# Designing a minibinder against a Pseudonocardia methyltransferase

The target is a methyltransferase from Pseudonocardia, possibly a single domain of the full protein. Its binding site combines a strand near the end of the chain with the helix and loop at its beginning.

Target sequence: MLLAALPREHYRLGAEPGCGPGALTRELAGRCRRLVASDVVAEAVAATTAATAGSPGTEVHRSDVDDAAAVPDGADLVVLCDVLHHLLPARIDAVLDRVAGSVPAGGDVVVAHRLQWPAEAPTDARAVHRRVCGDDRFTTVVEHVDDDLLLHVVRRR

Starting binder, 64 residues: MRKFDLVAIYERDSEGRLRARIEVGGKIHLRIPNLSDEEIDYVARSYIEYVAKKYGLDYVIIYR

Predicted complex (target, then binder):
Amino acid sequence: MLLAALPREHYRLGAEPGCGPGALTRELAGRCRRLVASDVVAEAVAATTAATAGSPGTEVHRSDVDDAAAVPDGADLVVLCDVLHHLLPARIDAVLDRVAGSVPAGGDVVVAHRLQWPAEAPTDARAVHRRVCGDDRFTTVVEHVDDDLLLHVVRRR
Amino acid sequence: MRKFDLVAIYERDSEGRLRARIEVGGKIHLRIPNLSDEEIDYVARSYIEYVAKKYGLDYVIIYR
Repeated sequence: MLLAALPREHYRLGAEPGCGPGALTRELAGRCRRLVASDVVAEAVAATTAATAGSPGTEVHRSDVDDAAAVPDGADLVVLCDVLHHLLPARIDAVLDRVAGSVPAGGDVVVAHRLQWPAEAPTDARAVHRRVCGDDRFTTVVEHVDDDLLLHVVRRR
Repeated sequence: MRKFDLVAIYERDSEGRLRARIEVGGKIHLRIPNLSDEEIDYVARSYIEYVAKKYGLDYVIIYR
């Protein structure tokens, strides 16, 4: 779903903070000339490194989502999948400030949150997406909403 | 029963800008509000082909 919603077939430099075990990272590697993936969990970094071993343009490192290393300057794609809803609002704002500073005008930012059934209701996913889409530094260019997934692509002004 | 449960709708706004949305089962699942004509066509086709393949659905494209 996420890849099918991207407005461009190829990106020069992608970033995926909070990459987890690398299932999405492996697919993103085919859409980016360079991809920088990161996670705070050492086991996630190891798994993603293994999953992307055949992709020489992909780097994986340990980083917190709001650290400078998570989103390199000039990234024209940033993917925030199942990341922001774990953060307090002040940290969400810090991530958005970093993304806005690192992504050039015309670059894309994807925010996606799975709406889990029935074990857990996402408590703040809609609020997170309203915060991102309401940020004047970005313009919403794609919106996907179904029962399972909330996804937006916003473009840096 | 519903051959056309998956529908892409293209239209132009009052300023001549292309808009697209995709409906699944009568509900809007995708909106593409602020892209160039080329990018709108790319996303809409990419998305509807993915959904059609994943769920084994036929689709229709409507121009208004």

The binder's third strand and the following loop run along target T139 to D146, while its first helix lies against target M1 to E9. All structures and binding effects here are computed, not measured. Each round mutates the running best, initially the starting binder.

## The loop and its neighboring strand

Round 1. Is L35W likely to harm binding?

Result: Yes, it is predicted to be very harmful. In the binder's loop, L35 sits against target P7 and V141. Tryptophan keeps V141 but trades P7 for target R155, and binder N34 loses target T139. The large ring probably fits this junction poorly.

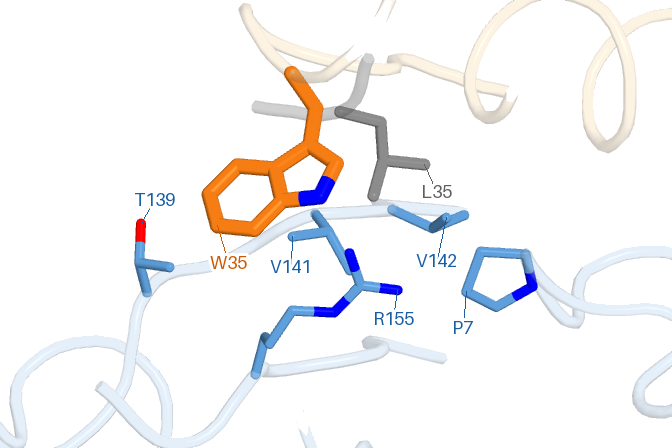
L35W, with the old side chain gray, the new one orange, and target P7, T139, V141, V142 and R155 blue. Only one of the repeated predictions is pictured each time, with dashes for its possible hydrogen bonds; the description keeps to bonds found in a majority of the models.

Round 2. Is the binder improved by I28M?

Result: It appears not; predicted binding worsens. Strand residue I28 only grazes target V145, whereas methionine reaches target M1, H144 and D146. Next door, binder H29 gains contacts with target E143 and V145 but loses its backbone hydrogen bond to H144 and its packing against D146. That rearrangement may cost more than methionine adds.

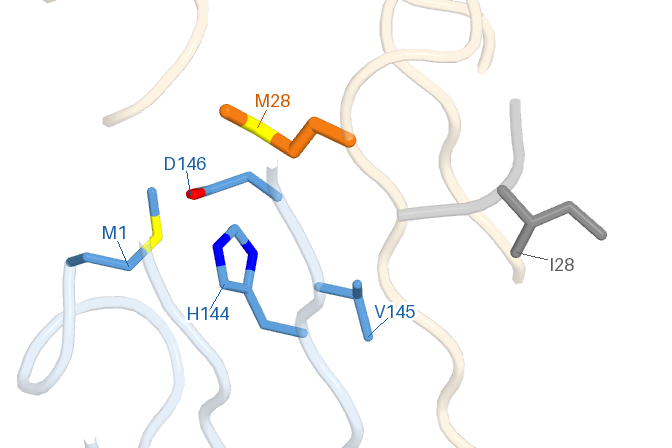
I28M near target M1, H144, V145 and D146, with the old binder overlaid on the new pose.

Round 3. Is L35K/E39A deleterious to binding?

Result: Yes, severely so in the prediction, which finds no reliable placement for the binder. Lysine puts a charge where L35 meets nonpolar target P7 and V141, and alanine removes the salt bridges from helix residue E39 to target R8 and R155. Either mutation could be responsible.

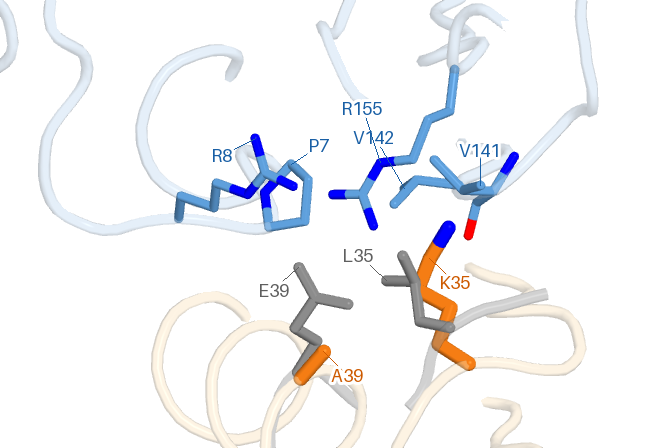
L35K/E39A overlaid on the earlier design's pose, near target P7, R8, V141 and R155.

## The helix facing the target's N-terminus

Round 4. Is Y50W likely to be harmful?

Result: No, it is likely neutral, and the running best stays unchanged. Helix residue Y50 rests on target M1 and A4 and hydrogen-bonds to the M1 backbone. Tryptophan preserves the packing without the bond, suggesting that this bond contributes little.

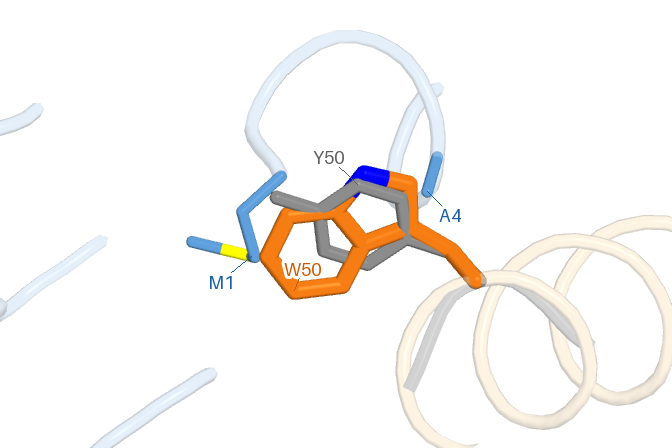
Y50W beside target M1 and A4.

Round 5. Does Y47Q improve the binder?

Result: It appears not; predicted binding is far worse. From the helix, Y47 lies against target M1 and H144 and hydrogen-bonds to H144. With glutamine, the binder's position becomes uncertain. Glutamine can form hydrogen bonds too, but probably cannot replace the ring's reach and packing surface.

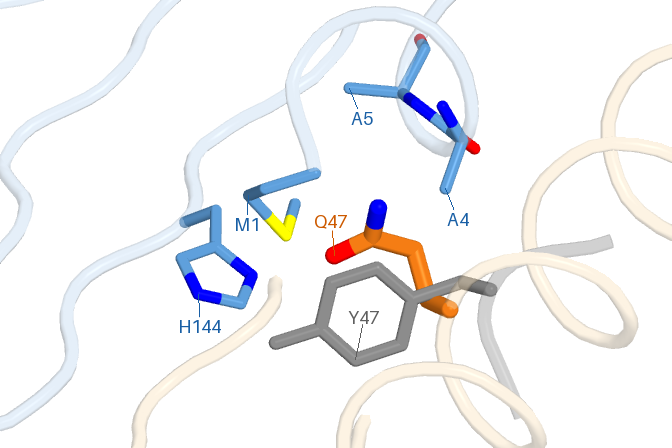
Y47Q with target M1, A4, A5 and H144.

Round 6. Is Y50E deleterious to binding?

Result: No; it is predicted to be advantageous, and Y50E joins the running best. Glutamate keeps target A4 but gives up tyrosine's contacts with target M1, while binder S46 switches from hydrogen-bonding with A4 to packing against it. A charged, helix-friendly residue may suit this spot, though the contacts do not explain the gain.

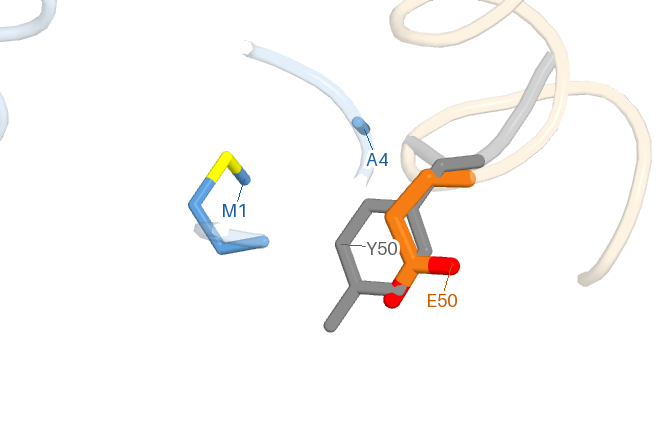
Y50E beside target M1 and A4.

## Across the strand and helix

Round 7. Is H29T/Y42F likely to harm binding?

Result: Yes, the predicted loss is large. On the strand, threonine keeps the backbone pairing with target V145 but loses histidine's contact with target D146 and the backbone bond to H144. On the helix, phenylalanine still covers target P7, R8 and E9 but lacks the hydroxyl that bonds to target R31. This round cannot separate the two effects.

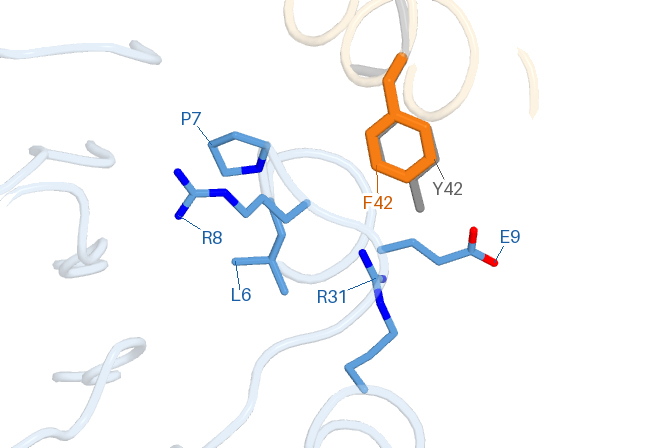
Y42F with target L6, P7, R8, E9 and R31.

Round 8. Is the binder improved by L30E/Y42L?

Result: It appears not; modelled binding falls sharply, with no dependable docking position. Strand residue L30, which leans on target H144, becomes charged. Binder position 42 loses both the ring that covers target P7 to E9 and the hydroxyl that reaches target R31. Both changes plausibly disrupt packing.

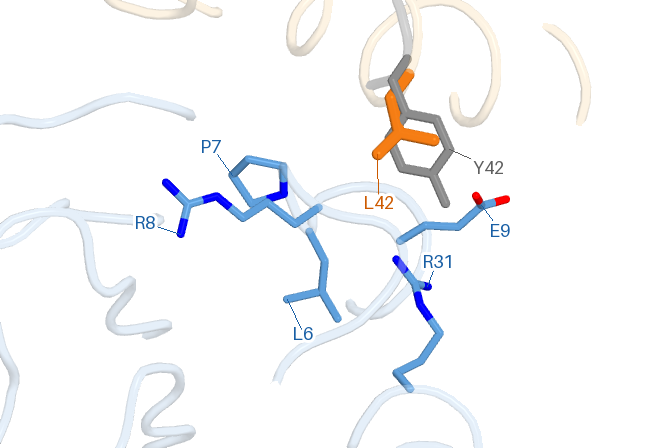
Y42L with target L6, P7, R8, E9 and R31.

Round 9. Is L30Q/N34H deleterious to binding?

Result: Yes, it is predicted to be strongly deleterious. Binder position 30 shifts from target H144 to V142, and binder Y47 loses its hydrogen bond to H144. In the loop, N34 touches target T139 and V141 and bonds to the T140 backbone, whereas histidine merely brushes them. The damage could come from either site.

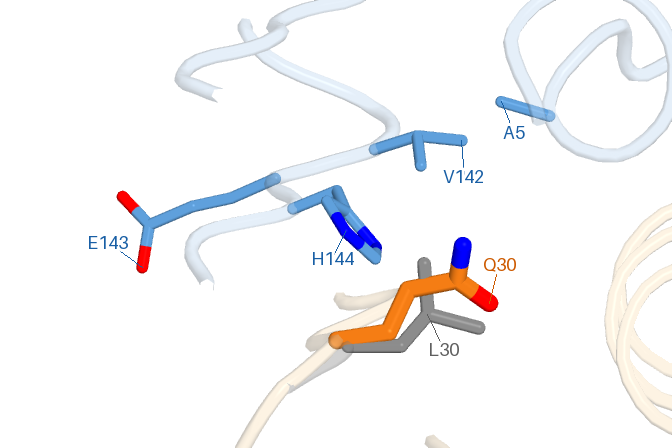
L30Q with target A5, V142, E143 and H144.

Round 10. Is S46I/E50M likely to be harmful?

Result: Yes, much weaker binding is expected. Both helix positions touch target A4 before and after, so the contacts leave the loss unexplained. Branched isoleucine may crowd a space suited to serine, or removing glutamate may undo its earlier benefit.

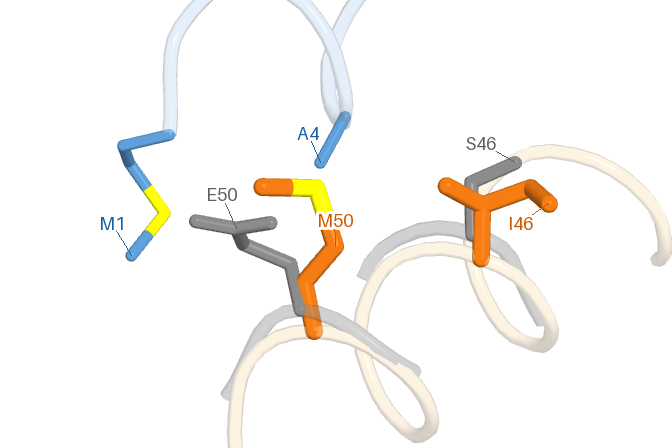
S46I/E50M beside target M1 and A4.

Round 11. Does H29T/E38R improve the binder?

Result: It appears not; computed binding is far worse. Threonine again loses the contacts with target H144 and D146, although binder I28 now touches D146. Helix position 38 makes no lasting target contact as either residue, so suspicion falls on H29T, though the charge reversal could also matter.

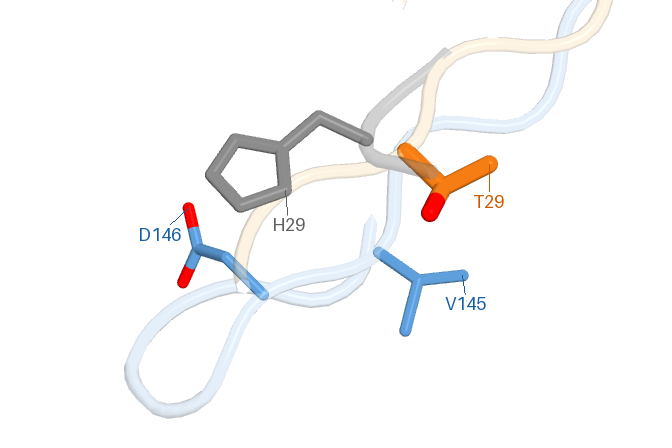
H29T beside target V145 and D146.

Round 12. Is H29T alone deleterious?

Result: Yes, it sharply weakens predicted binding, enough to account for rounds 7 and 11 without implicating Y42F or E38R. Backbone pairing with target V145 survives, but position 29 again loses target H144 and D146. New packing by binder I28 and L30 does not compensate. Histidine's ring probably supplies a contact with the acidic D146 that the shorter threonine cannot.

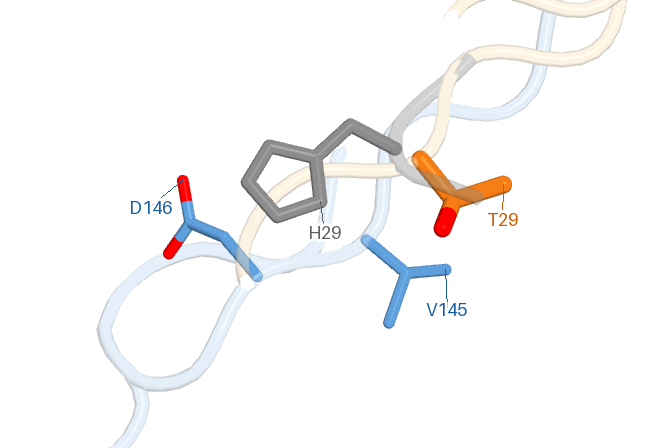
H29T as a single mutation, beside target V145 and D146.

## The loop between strand and helix

Round 13. Is L35I/E50Q likely to harm binding?

Result: Yes, a large loss is predicted. Isoleucine holds target V141 but loses P7, while glutamine keeps glutamate's contact with target A4. Binder N34 and S46 also lose their packing on target T139 and A4, respectively. Branching nearer the backbone may spoil the loop's fit, but the lost charge at position 50 could contribute.

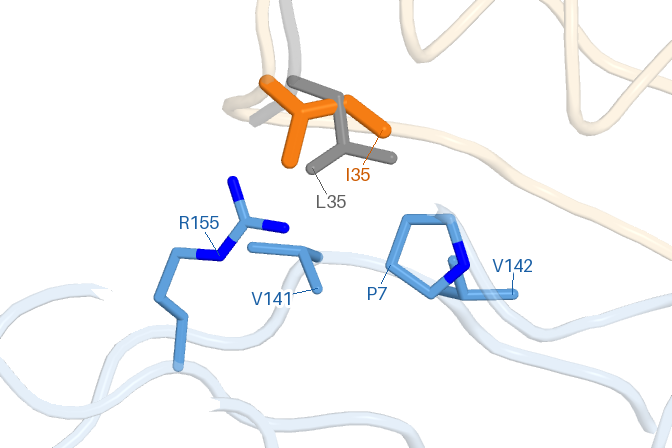
L35I with target P7, V141, V142 and R155.

Round 14. Is the binder improved by L35M?

Result: It appears not; predicted binding drops steeply. Methionine touches target P7 and V141 just as leucine does, so contacts alone do not explain the drop. Together with the other substitutions here, this suggests that leucine's particular shape matters beyond its nonpolar character.

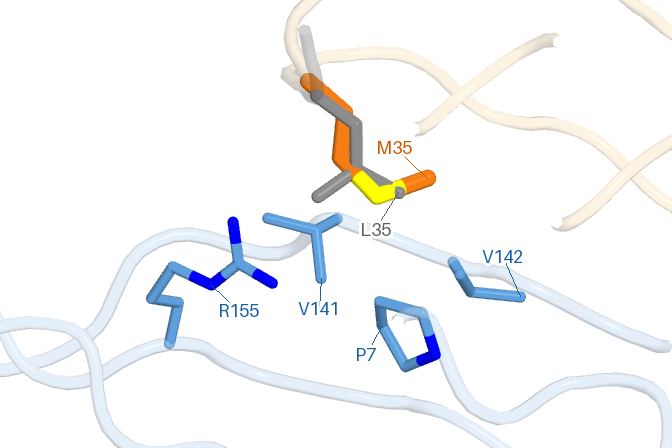
L35M with target P7, V141, V142 and R155.

Round 15. Is N34W deleterious to binding?

Result: Yes, modelled binding is weaker. Tryptophan retains target T139 but loses target V141 and the hydrogen bond to the T140 backbone. As the histidine variant also suggests, a small amide seems to fit this strand edge better than a ring.

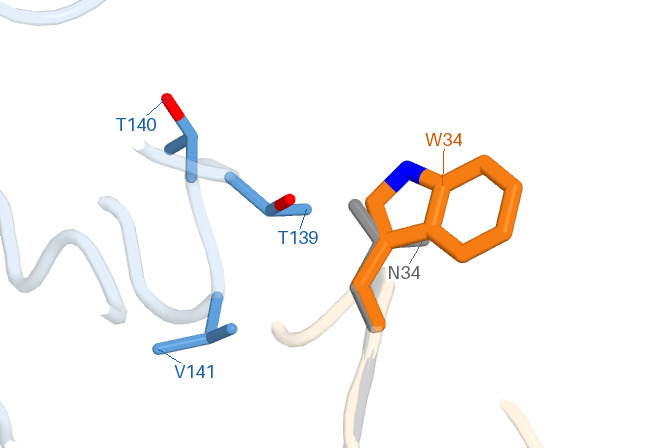
N34W with target T139, T140 and V141.

## The helix face and its flanks

Round 16. Is Y42W likely to be harmful?

Result: Yes, it is expected to weaken binding. Tryptophan still covers target P7, R8 and E9, but hydrogen-bonds to the backbone of target L6 instead of to target R31. Tyrosine's ring size and hydroxyl placement appear to suit this patch better.

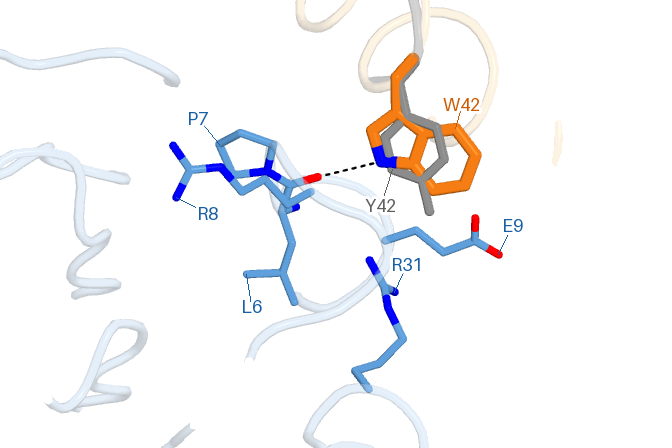
Y42W with target L6, P7, R8, E9 and R31.

Round 17. Does V43L improve the binder?

Result: It appears not; predicted binding is much worse. Helix residue V43 nestles among target A5, P7 and V142. Leucine adds target L6, but binder H29 loses its backbone bond to target H144, and binder S46 loses target A4. The longer side chain may wedge the surfaces apart.

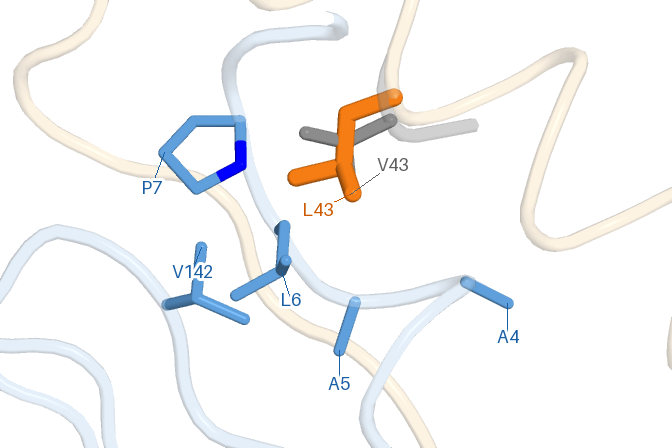
V43L with target A4, A5, L6, P7 and V142.

Round 18. Is P33A/I40V deleterious to binding?

Result: No; it is computed to be advantageous, and both mutations enter the running best. Loop residue P33 rests against target V141 but has no backbone NH to donate. Alanine has one and forms a backbone hydrogen bond with V141, extending the strand pairing. Binder L30 gains target V142, while H29 loses its bond to target H144. Helix position 40 has no stable target contact before or after, so P33A is the likelier cause, though neither mutation is tested alone.

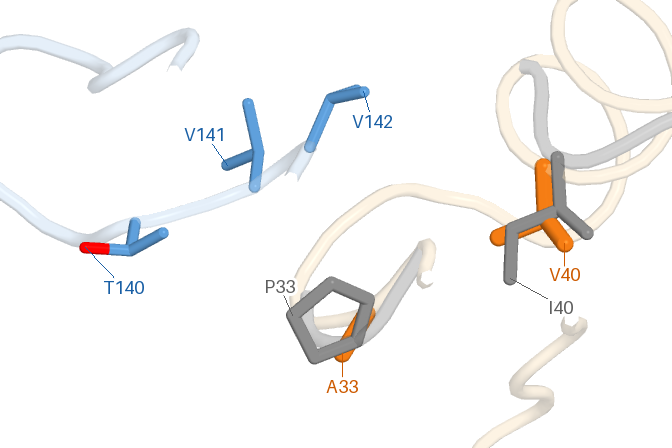
P33A/I40V with target T140, V141 and V142.

Round 19. Is K54R likely to harm binding?

Result: No, it is predicted to be neutral, and it is not carried forward. Helix residue K54 scarcely reaches target M1, whereas arginine settles against it. With the positive charge preserved, this extra peripheral contact seems to add little.

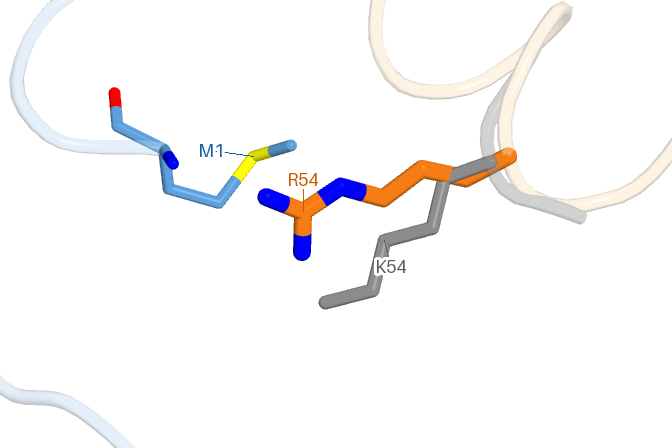
K54R beside target M1.

## The whole interface

The overall best design comes from round 18 and carries P33A/I40V/Y50E. It is predicted to bind far better than the starting binder, and its interface is modelled with confidence.

Final sequence: MRKFDLVAIYERDSEGRLRARIEVGGKIHLRIANLSDEEVDYVARSYIEEVAKKYGLDYVIIYR

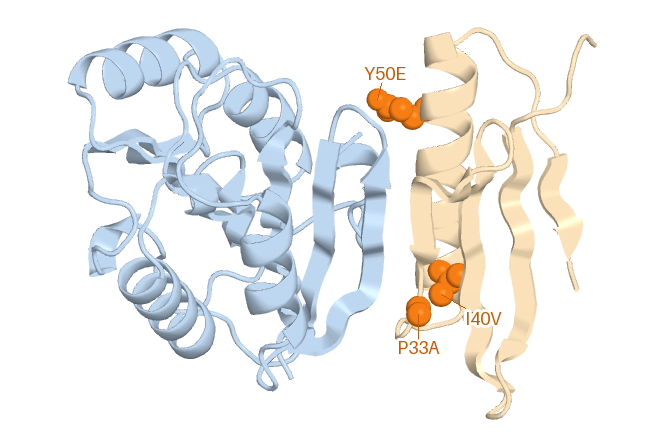
The final complex, with the target pale blue, the binder pale orange and the P33A/I40V/Y50E side chains as orange spheres.

The predictions favor a binder whose backbone pairs with target V141, E143 and V145 through positions 33, 31 and 29. Along that stretch they favor histidine at 29 against target D146, a small amide at 34, and specifically leucine at 35 between target P7 and V141. Nonpolar leucine at 30 and a free backbone NH at 33 also look useful, although that evidence comes from paired mutations.

On the binder's helix, they favor tyrosine at 42 over target P7 to E9, compact valine at 43, and tyrosine at 47 against target M1 and H144. Glutamate does better than an aromatic ring at 50. An acid at 39, facing target R8 and R155, and a small residue at 46 are reasonable to keep, though neither is tested alone.

The changes to avoid are extra bulk at binder positions 34, 35, 42 and 43, methionine at 28, and replacing the rings at 29 and 47 with smaller polar groups. In these predictions, a close fit appears to matter more than touching additional target residues.